User: A proline lies in the middle of this site, with three aromatic binder side chains gathered around it. The target is a GlxA family transcriptional regulator with an amidase domain, from Actinomycetes, and the sequence may cover just one domain.

Target: MTEHLAEPLTLATLAAQASMSTRTLSRRFRAQTGTTPLRWLINQRLHRARELLETTDLSVDQIAAAAGFGSPVILRQHFARVLSTTPSRYRRTFARSTEDAAG

Starting minibinder, 94 residues: SFSPEDQRASLQQVKEAGLFQLKFIPEATKELIEEWVEEYISFAMSDDPLIGKIIEKYKDELKKVFKEAKNDPDAVEKFKKIMEKAEKDLKKAQ

Folding the sequences together gives this model.
């Protein structure tokens, strides 16, 4: 299964990818995830941001734009609220863990 | 506190999140919508004092638009008008 270029995520887009109606997806969304559309959206953006922090040298500013947060301040706010850390600290902790394992 | 640019980005984020949530409301139960509304307001509130004050001012209008959106074909336009007022308030305060 190959991933195409990202379009804005919507319920209709997700339903099309899963070959189901938006009604079915909405019901599954609550039942399977225990979350809301807003929490799901924020978590998807945070997952993308963490991936970029781990796999690239992009600045926090560039990552915020690429993950859909609009500004680095907004990215940091959600990172702190949801993950209890900062993007910079996360990257440093990840890099240190990788360095320790190699050493 | 946020810079003026980051304050504007904060409201834009709140606006985009609200538009996203409105796409799901037609398919949701009243009980889910109540939960989503509370989560949205919590998301929209900010540690920035000015953004927090502006969102508090419009909190009840925002809640009403989301709660009525299931059966209101004008919900998106009503939401956009509230956000336009919030953006104007931010401009005046900056």
């Amino acid at each position: 299964m190959t991933e195409h270029l990202a379009e804005p995520l919507t319920l209709a887009t997700l339903a099309a990818q899963a070959s189901m109606s938006t009604r079915t997806l909405s019901r599954r969304f609550r039942a399977q995830t225990g979350t809301t559309p807003l929490r799901w959206l924020i978590n998807q953006r945070l997952h993308r941001a963490r991936e970029l922090l781990e796999t690239t040298d992009l600045s926090v500013d560039q990552i915020a734009a690429a993950a859909g947060f609009g500004s680095p301040v907004i990215l940091r706010q959600h990172f702190a609220r949801v993950l209890s850390t900062t993007p910079s600290r996360y990257r440093r902790t990840f890099a240190r863990s990788t360095e320790d394992a190699a050493g | 506190s946020f810079s003026p640019e980051d304050q504007r980005a904060s409201l834009q984020q709140v606006k985009e999140a609200g538009l996203f949530q409105l796409k799901f409301i037609p398919e949701a139960t009243k009980e889910l919508i109540e939960e989503w509304v509370e989560e949205y307001i919590s998301f929209a509130m900010s540690d920035d004092p000015l953004i927090g004050k502006i969102i508090e001012k419009y909190k009840d209008e925002l809640k009403k638009v989301f709660k009525e959106a299931k059966n209101d074909p004008d919900a998106v336009e009503k939401f956009k008008k509230i956000m336009e007022k919030a953006e104007k308030d931010l401009k005046k305060a900056q």

How should I read the comparisons between mutants?

Expert: All structures and binding changes here are computed, and none is measured. Each mutant is built on the reference, the best design so far, and judged against it.

User: Binder F24, in helix 1, rests on that proline, target P37, and on L11. Binder L32, in helix 2, lies against target R30. What does F24N+L32Y do?

Expert: Computed binding goes down, and no reliable pose emerges. Trading a phenyl ring for a small amide may uncover a nonpolar patch, though the tyrosine could also contribute.

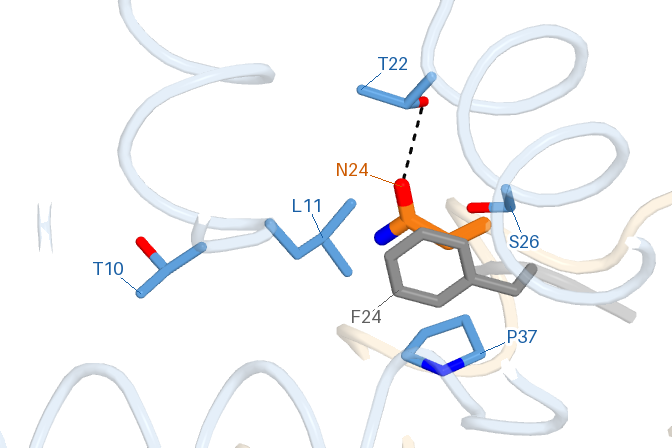
F24N near target T10, L11, T22, S26 and P37, with the old side chain gray, the new one orange and target residues blue. Dashes in these pictures mark polar contacts in a single prediction; the text goes by what most predictions agree on, which may be fewer bonds.

User: What about D6P+E27D? In helix 1, binder D6 touches target V73, and binder E27 touches target R23.

Expert: The pair lowers computed binding and leaves the binder's placement uncertain. Proline may disturb the helix, and aspartate has less reach than glutamate, but their effects cannot be separated.

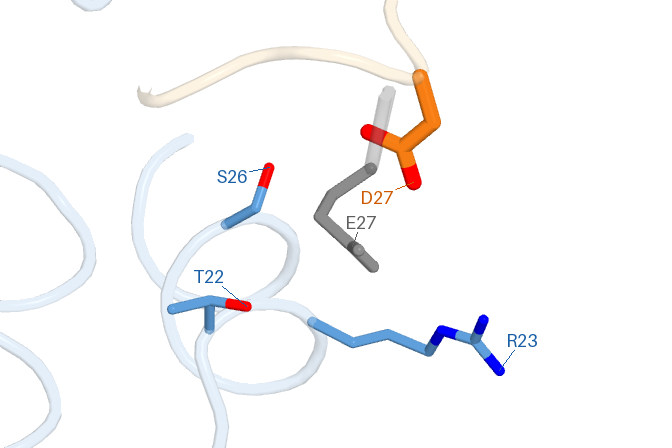
E27D laid onto the reference pose, with target T22, R23 and S26.

User: Binder D47, in a loop, only grazes target Q77. How does D47F fare?

Expert: Computed binding falls, so the starting design remains the reference. Without a dependable pose, there are no contacts to explain why.

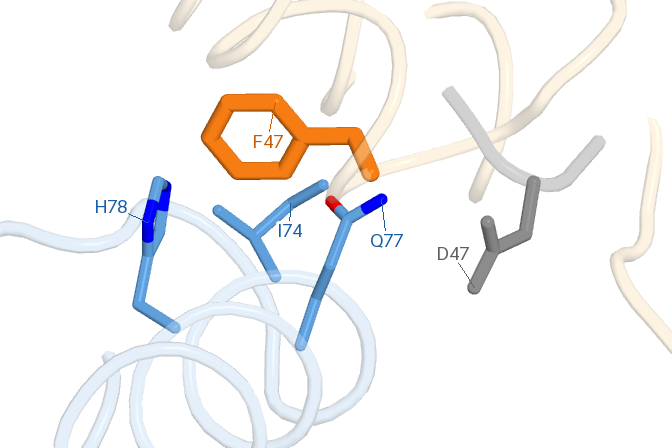
D47F overlaid on the reference pose beside target I74, Q77 and H78.

User: Binder F20, in helix 1, sits among target T10, P37, W40 and L41. What happens with F20H?

Expert: Computed binding goes up, making this the reference. H20 still meets target P37 and L41 and hydrogen bonds to the P37 backbone, so a ring with a polar edge may suit this spot. Elsewhere, binder E16 gains a salt bridge to target R45, binder F2 and A9 reach target Q77 and G70 respectively, and binder E35 leaves target T36.

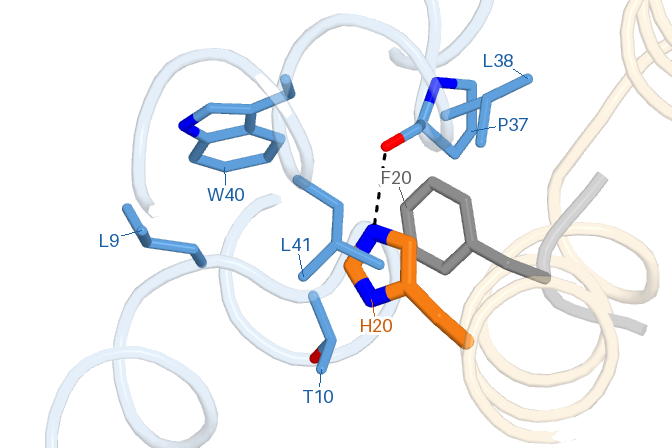
F20H among target L9, T10, P37, L38, W40 and L41.

User: And F43V+D47Y? Binder F43, in helix 2, nestles against target L38, I42 and H78, while binder D47 skims target Q77.

Expert: Computed binding drops sharply, with no trustworthy pose. Valine is probably too short to span the surface the ring covers, although the tyrosine may share the blame.

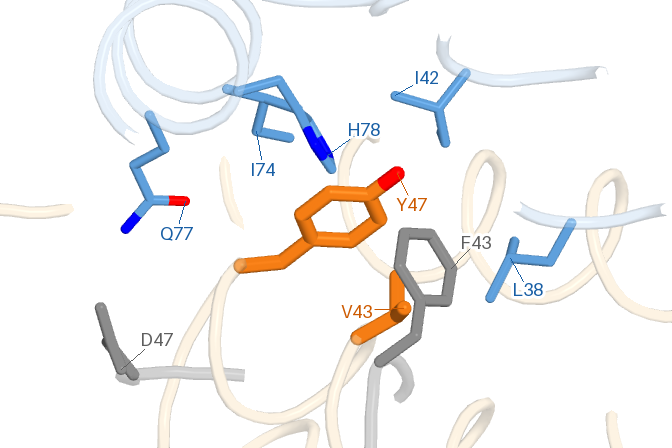
F43V+D47Y superimposed on the reference pose, with target L38, I42, I74, Q77 and H78.

User: Binder L32 now leans on target S26 and R30. What does L32Q give?

Expert: It raises computed binding and is carried forward. Q32 holds no lasting target contact, but binder Q13 gains hydrogen bonds to target R45 and the backbone of G68 and F69. Binder E27, T29 and E35 lose contacts with target S26, R23 and R30 respectively. The benefit may be indirect, through a shift in how the binder sits.

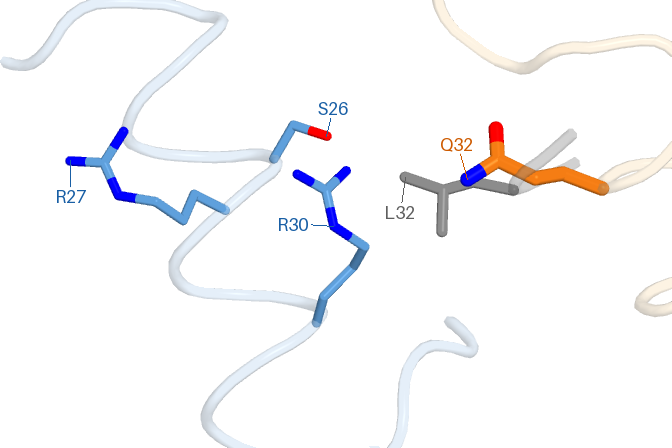
L32Q beside target S26, R27 and R30.

User: In helix 1, binder E16 forms a salt bridge with target R45, and binder P26 has no stable target contact. What about E16S+P26V?

Expert: There is a large fall in computed binding. S16 hydrogen bonds to target R45, V26 still finds no steady partner, and binder E27 gains contact with target S26. Losing the charge pair is a plausible cause, but replacing proline could also alter the end of the helix.

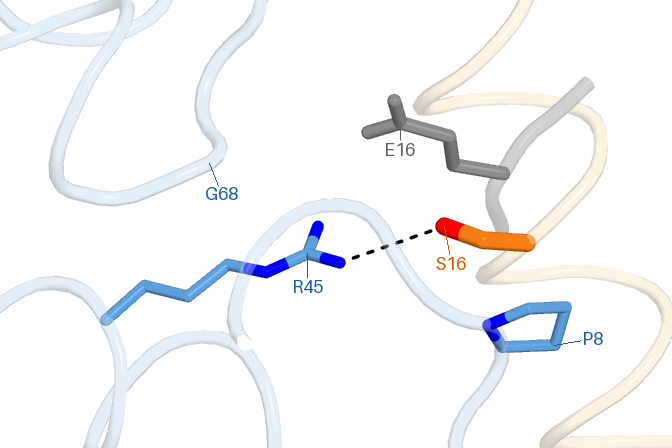
E16S with target P8, R45 and G68.

User: Binder H20 touches target P37 and L41 and bonds to the P37 backbone, while binder D47 hardly reaches target Q77. How does H20F+D47F compare?

Expert: Computed binding rises, and both substitutions enter the reference. F20 contacts target L11, P37, W40 and L41, while F47 lies on target I74 and makes a backbone hydrogen bond with Q77. Binder F24 gains target L25 and S26, and binder F2 loses Q77.

Each phenylalanine fares worse than the alternative in its earlier single comparison. Their value therefore seems to depend on context, perhaps on each other or on binder Q32.

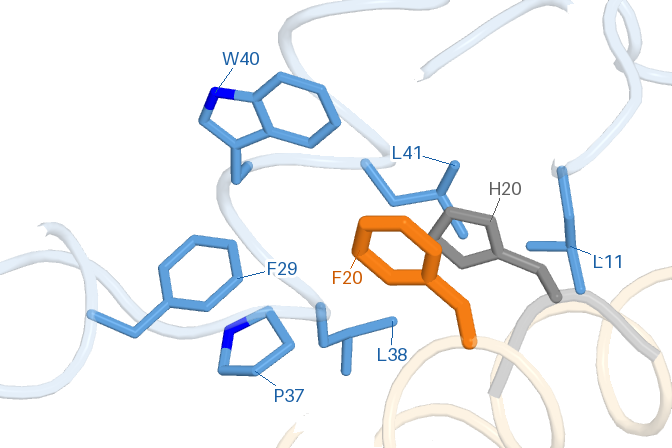
H20F amid target L11, F29, P37, L38, W40 and L41.

User: Binder F24 now covers target T22, L25, S26, F29 and P37. What follows from F24R?

Expert: Computed binding goes down steeply. R24 retains only target P37, and binder E27 and Q32 lose contacts along target S26, F29 and R30. A flexible, charged side chain is probably a poor substitute for a flat ring on this largely nonpolar patch.

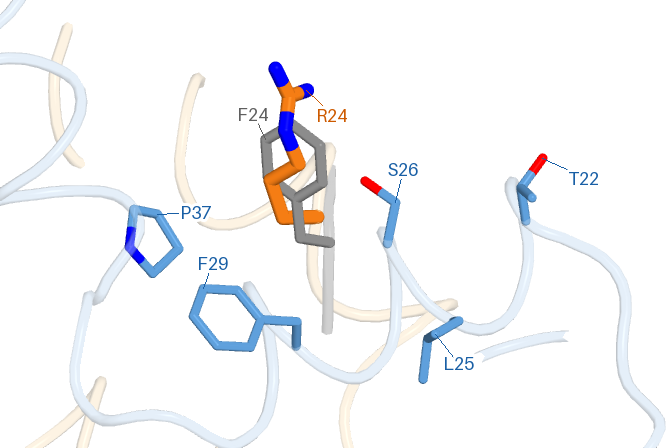
F24R facing target T22, L25, S26, F29 and P37.

User: Binder T29, in the loop between helices 1 and 2, has no persistent target contact. What about T29D?

Expert: A large drop in computed binding follows, and the pose is unresolved. Contacts do not explain it, though the added charge might disturb the turn that aligns the helices.

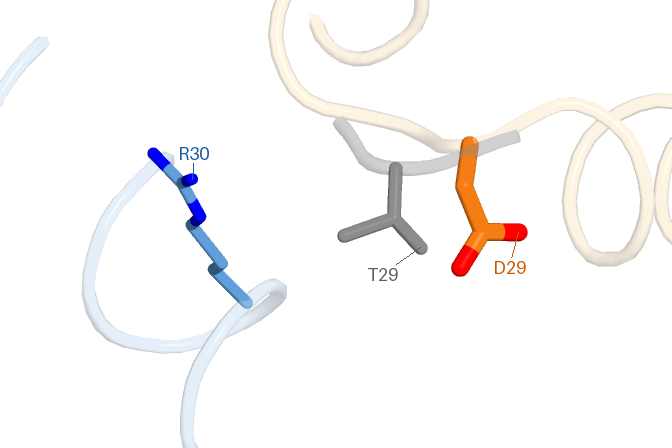
T29D placed on the reference pose near target R30.

User: And S10A+F43Y? Binder S10, in helix 1, brushes target I74, and binder F43 rests on target L38, I42 and H78.

Expert: This mutant sends computed binding up and becomes the reference. Y43 keeps the ring's contacts and adds a hydrogen bond to target H78. A10 remains at the fringe of target I74, which binder F2 now reaches. The new hydroxyl may help, as may alanine's preference for helices, but neither is tested alone.

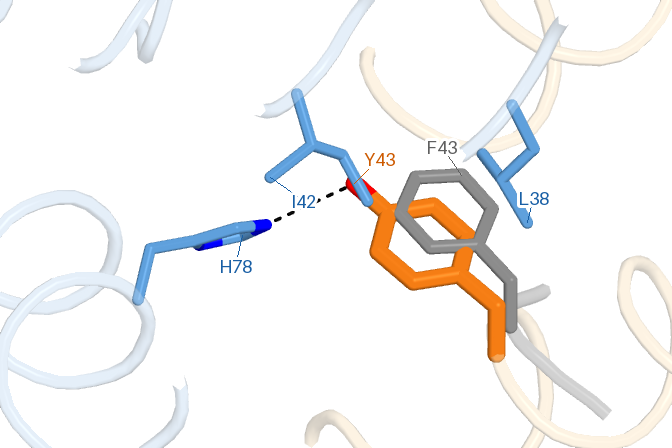
F43Y against target L38, I42 and H78.

User: Binder Q13, in helix 1, bonds to target R45 and the G68 and F69 backbone, and touches F69 and I74. Binder Y43 sits on target L38, I42 and H78. What does Q13V+Y43K do?

Expert: Computed binding plunges, and no credible pose remains. Valine's side chain cannot make glutamine's hydrogen bonds, and lysine lacks tyrosine's broad face, so either could be responsible.

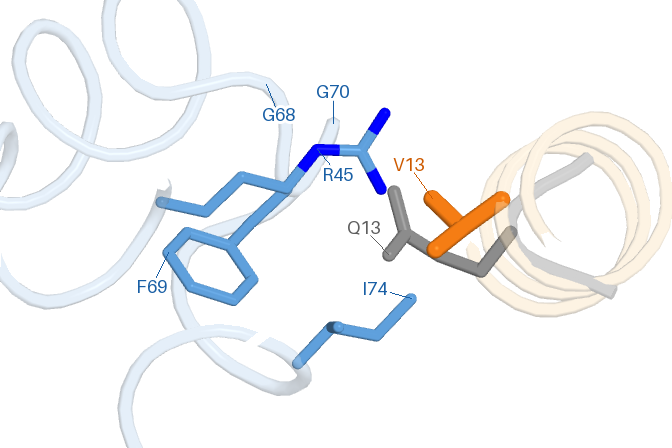
Q13V laid onto the reference pose, with target R45, G68, F69, G70 and I74.

User: Binder S46, in helix 2, has backbone and side-chain hydrogen bonds with target R81. How does S46A do?

Expert: Computed binding stays about level, and the reference keeps serine. A46 makes only glancing contact with target Q77 and R81. The lost bonds may be worth little because water can replace them.

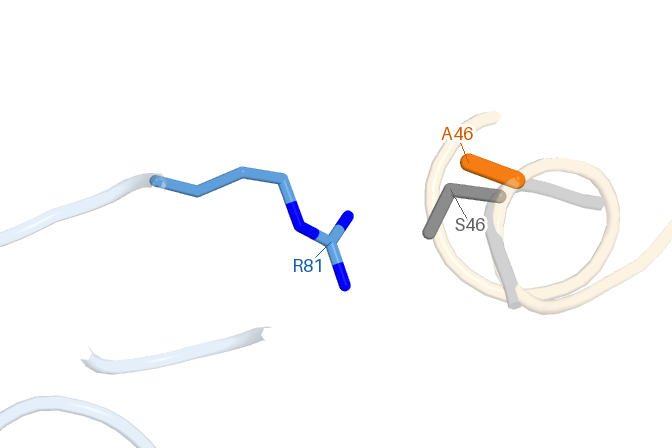
S46A next to target R81.

User: Binder E35, also in helix 2, forms a salt bridge with target R39. What about E35R?

Expert: Little changes in computed binding, so E35 stays. R35 loses the bridge and just brushes target T33, suggesting that this charge pair is dispensable.

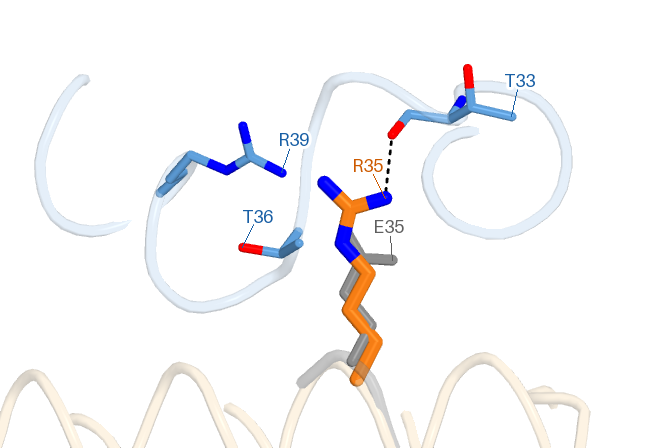
E35R with target T33, T36 and R39.

User: Binder F2, in the opening loop, lies on target V73 and I74. Binder Y43 covers target L38 and I42 and bonds to H78. What comes of F2N+Y43V?

Expert: Computed binding is far lower. N2 scarcely meets target V73 and Q77, and V43 keeps only target L38. Binder E39 also leaves L38, and binder S46 loses its backbone bond with target R81. Both substitutions shrink nonpolar contact, which probably accounts for the drop.

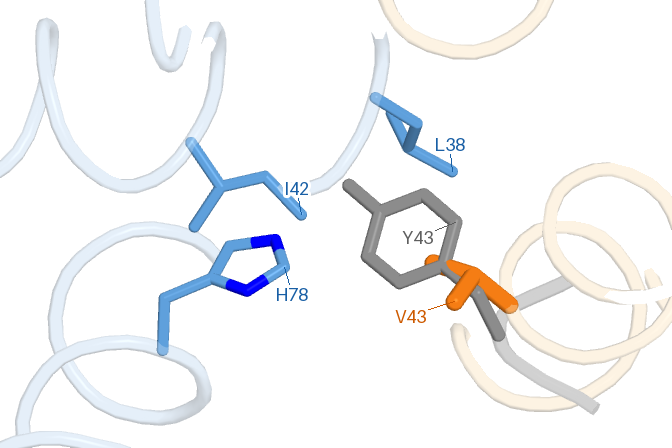
Y43V beside target L38, I42 and H78.

User: What about Q13N+E39K? Binder Q13 bonds to target R45, G68 and F69. Binder E39, in helix 2, bonds to target T36, touches L38 and pairs with target R39.

Expert: Computed binding holds roughly steady, and the reference is unchanged. N13 keeps the bonds to target R45 and the F69 backbone, so a shorter amide may suffice. K39 only grazes target T36 and L38, and binder Q32 loses its bonds to the target's F29 and R30 backbone, apparently at little net cost.

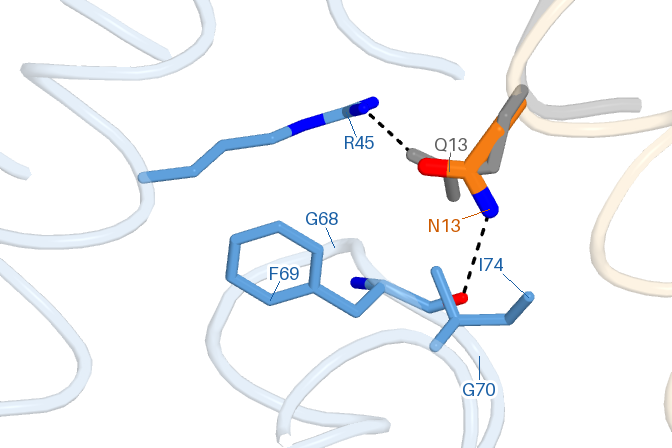
Q13N near target R45, G68, F69, G70 and I74.

User: And Q13E+F20M? Binder Q13 has those same bonds, and binder F20 fits against target L11, P37, W40 and L41.

Expert: The pair drives computed binding far down. E13 forms a salt bridge with target R45 but lacks the backbone bonds, and binder E16 loses its own bridge to R45. M20 touches target P37, L38 and L41, giving up L11 and W40. Glutamate cannot donate hydrogen bonds as an amide does, and methionine has no ring, so both may contribute.

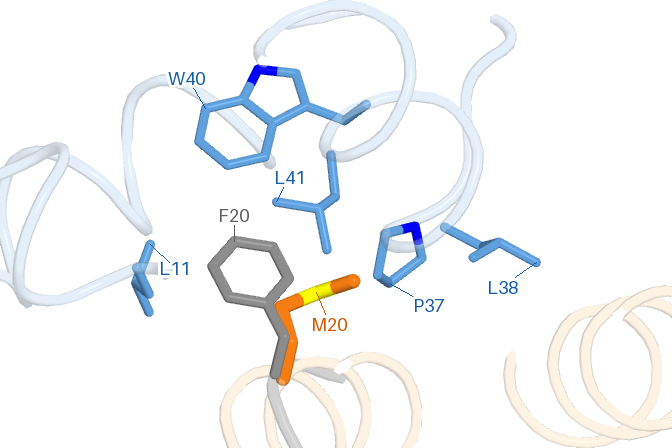
F20M among target L11, P37, L38, W40 and L41.

User: Which design ranks highest overall, and what does this target want?

Expert: The best carries S10A+L32Q+F43Y+D47F, with computed binding far above the start and a well-defined predicted interface.

Its sequence: SFSPEDQRAALQQVKEAGLFQLKFIPEATKEQIEEWVEEYISYAMSFDPLIGKIIEKYKDELKKVFKEAKNDPDAVEKFKKIMEKAEKDLKKAQ

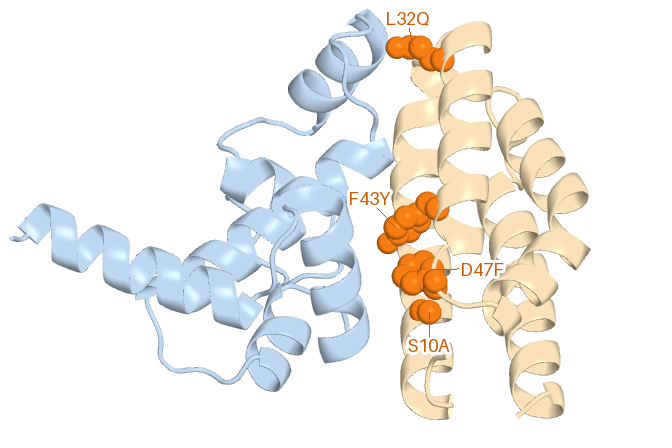
The whole final complex, with the target pale blue, the binder pale orange and side chains that differ from the start as orange spheres.

The predictions favor aromatic rings at binder positions 20 and 24 around target P37, alongside binder W36, which is never varied. The evidence is clearest for F24, while position 20 takes histidine or phenylalanine depending on context. They also favor a ring at binder 43 over target L38, I42 and H78, and an amide at binder 13 with glutamate at 16 facing target R45, though these preferences rest on paired substitutions. Glutamine is favored over leucine at binder 32, and F47 only in the later background.

Binder positions 35, 39 and 46 appear tolerant despite their polar contacts. The predictions argue against arginine at binder 24 and aspartate at 29, and, less directly, against valine or lysine at 43 and losing the amide at 13.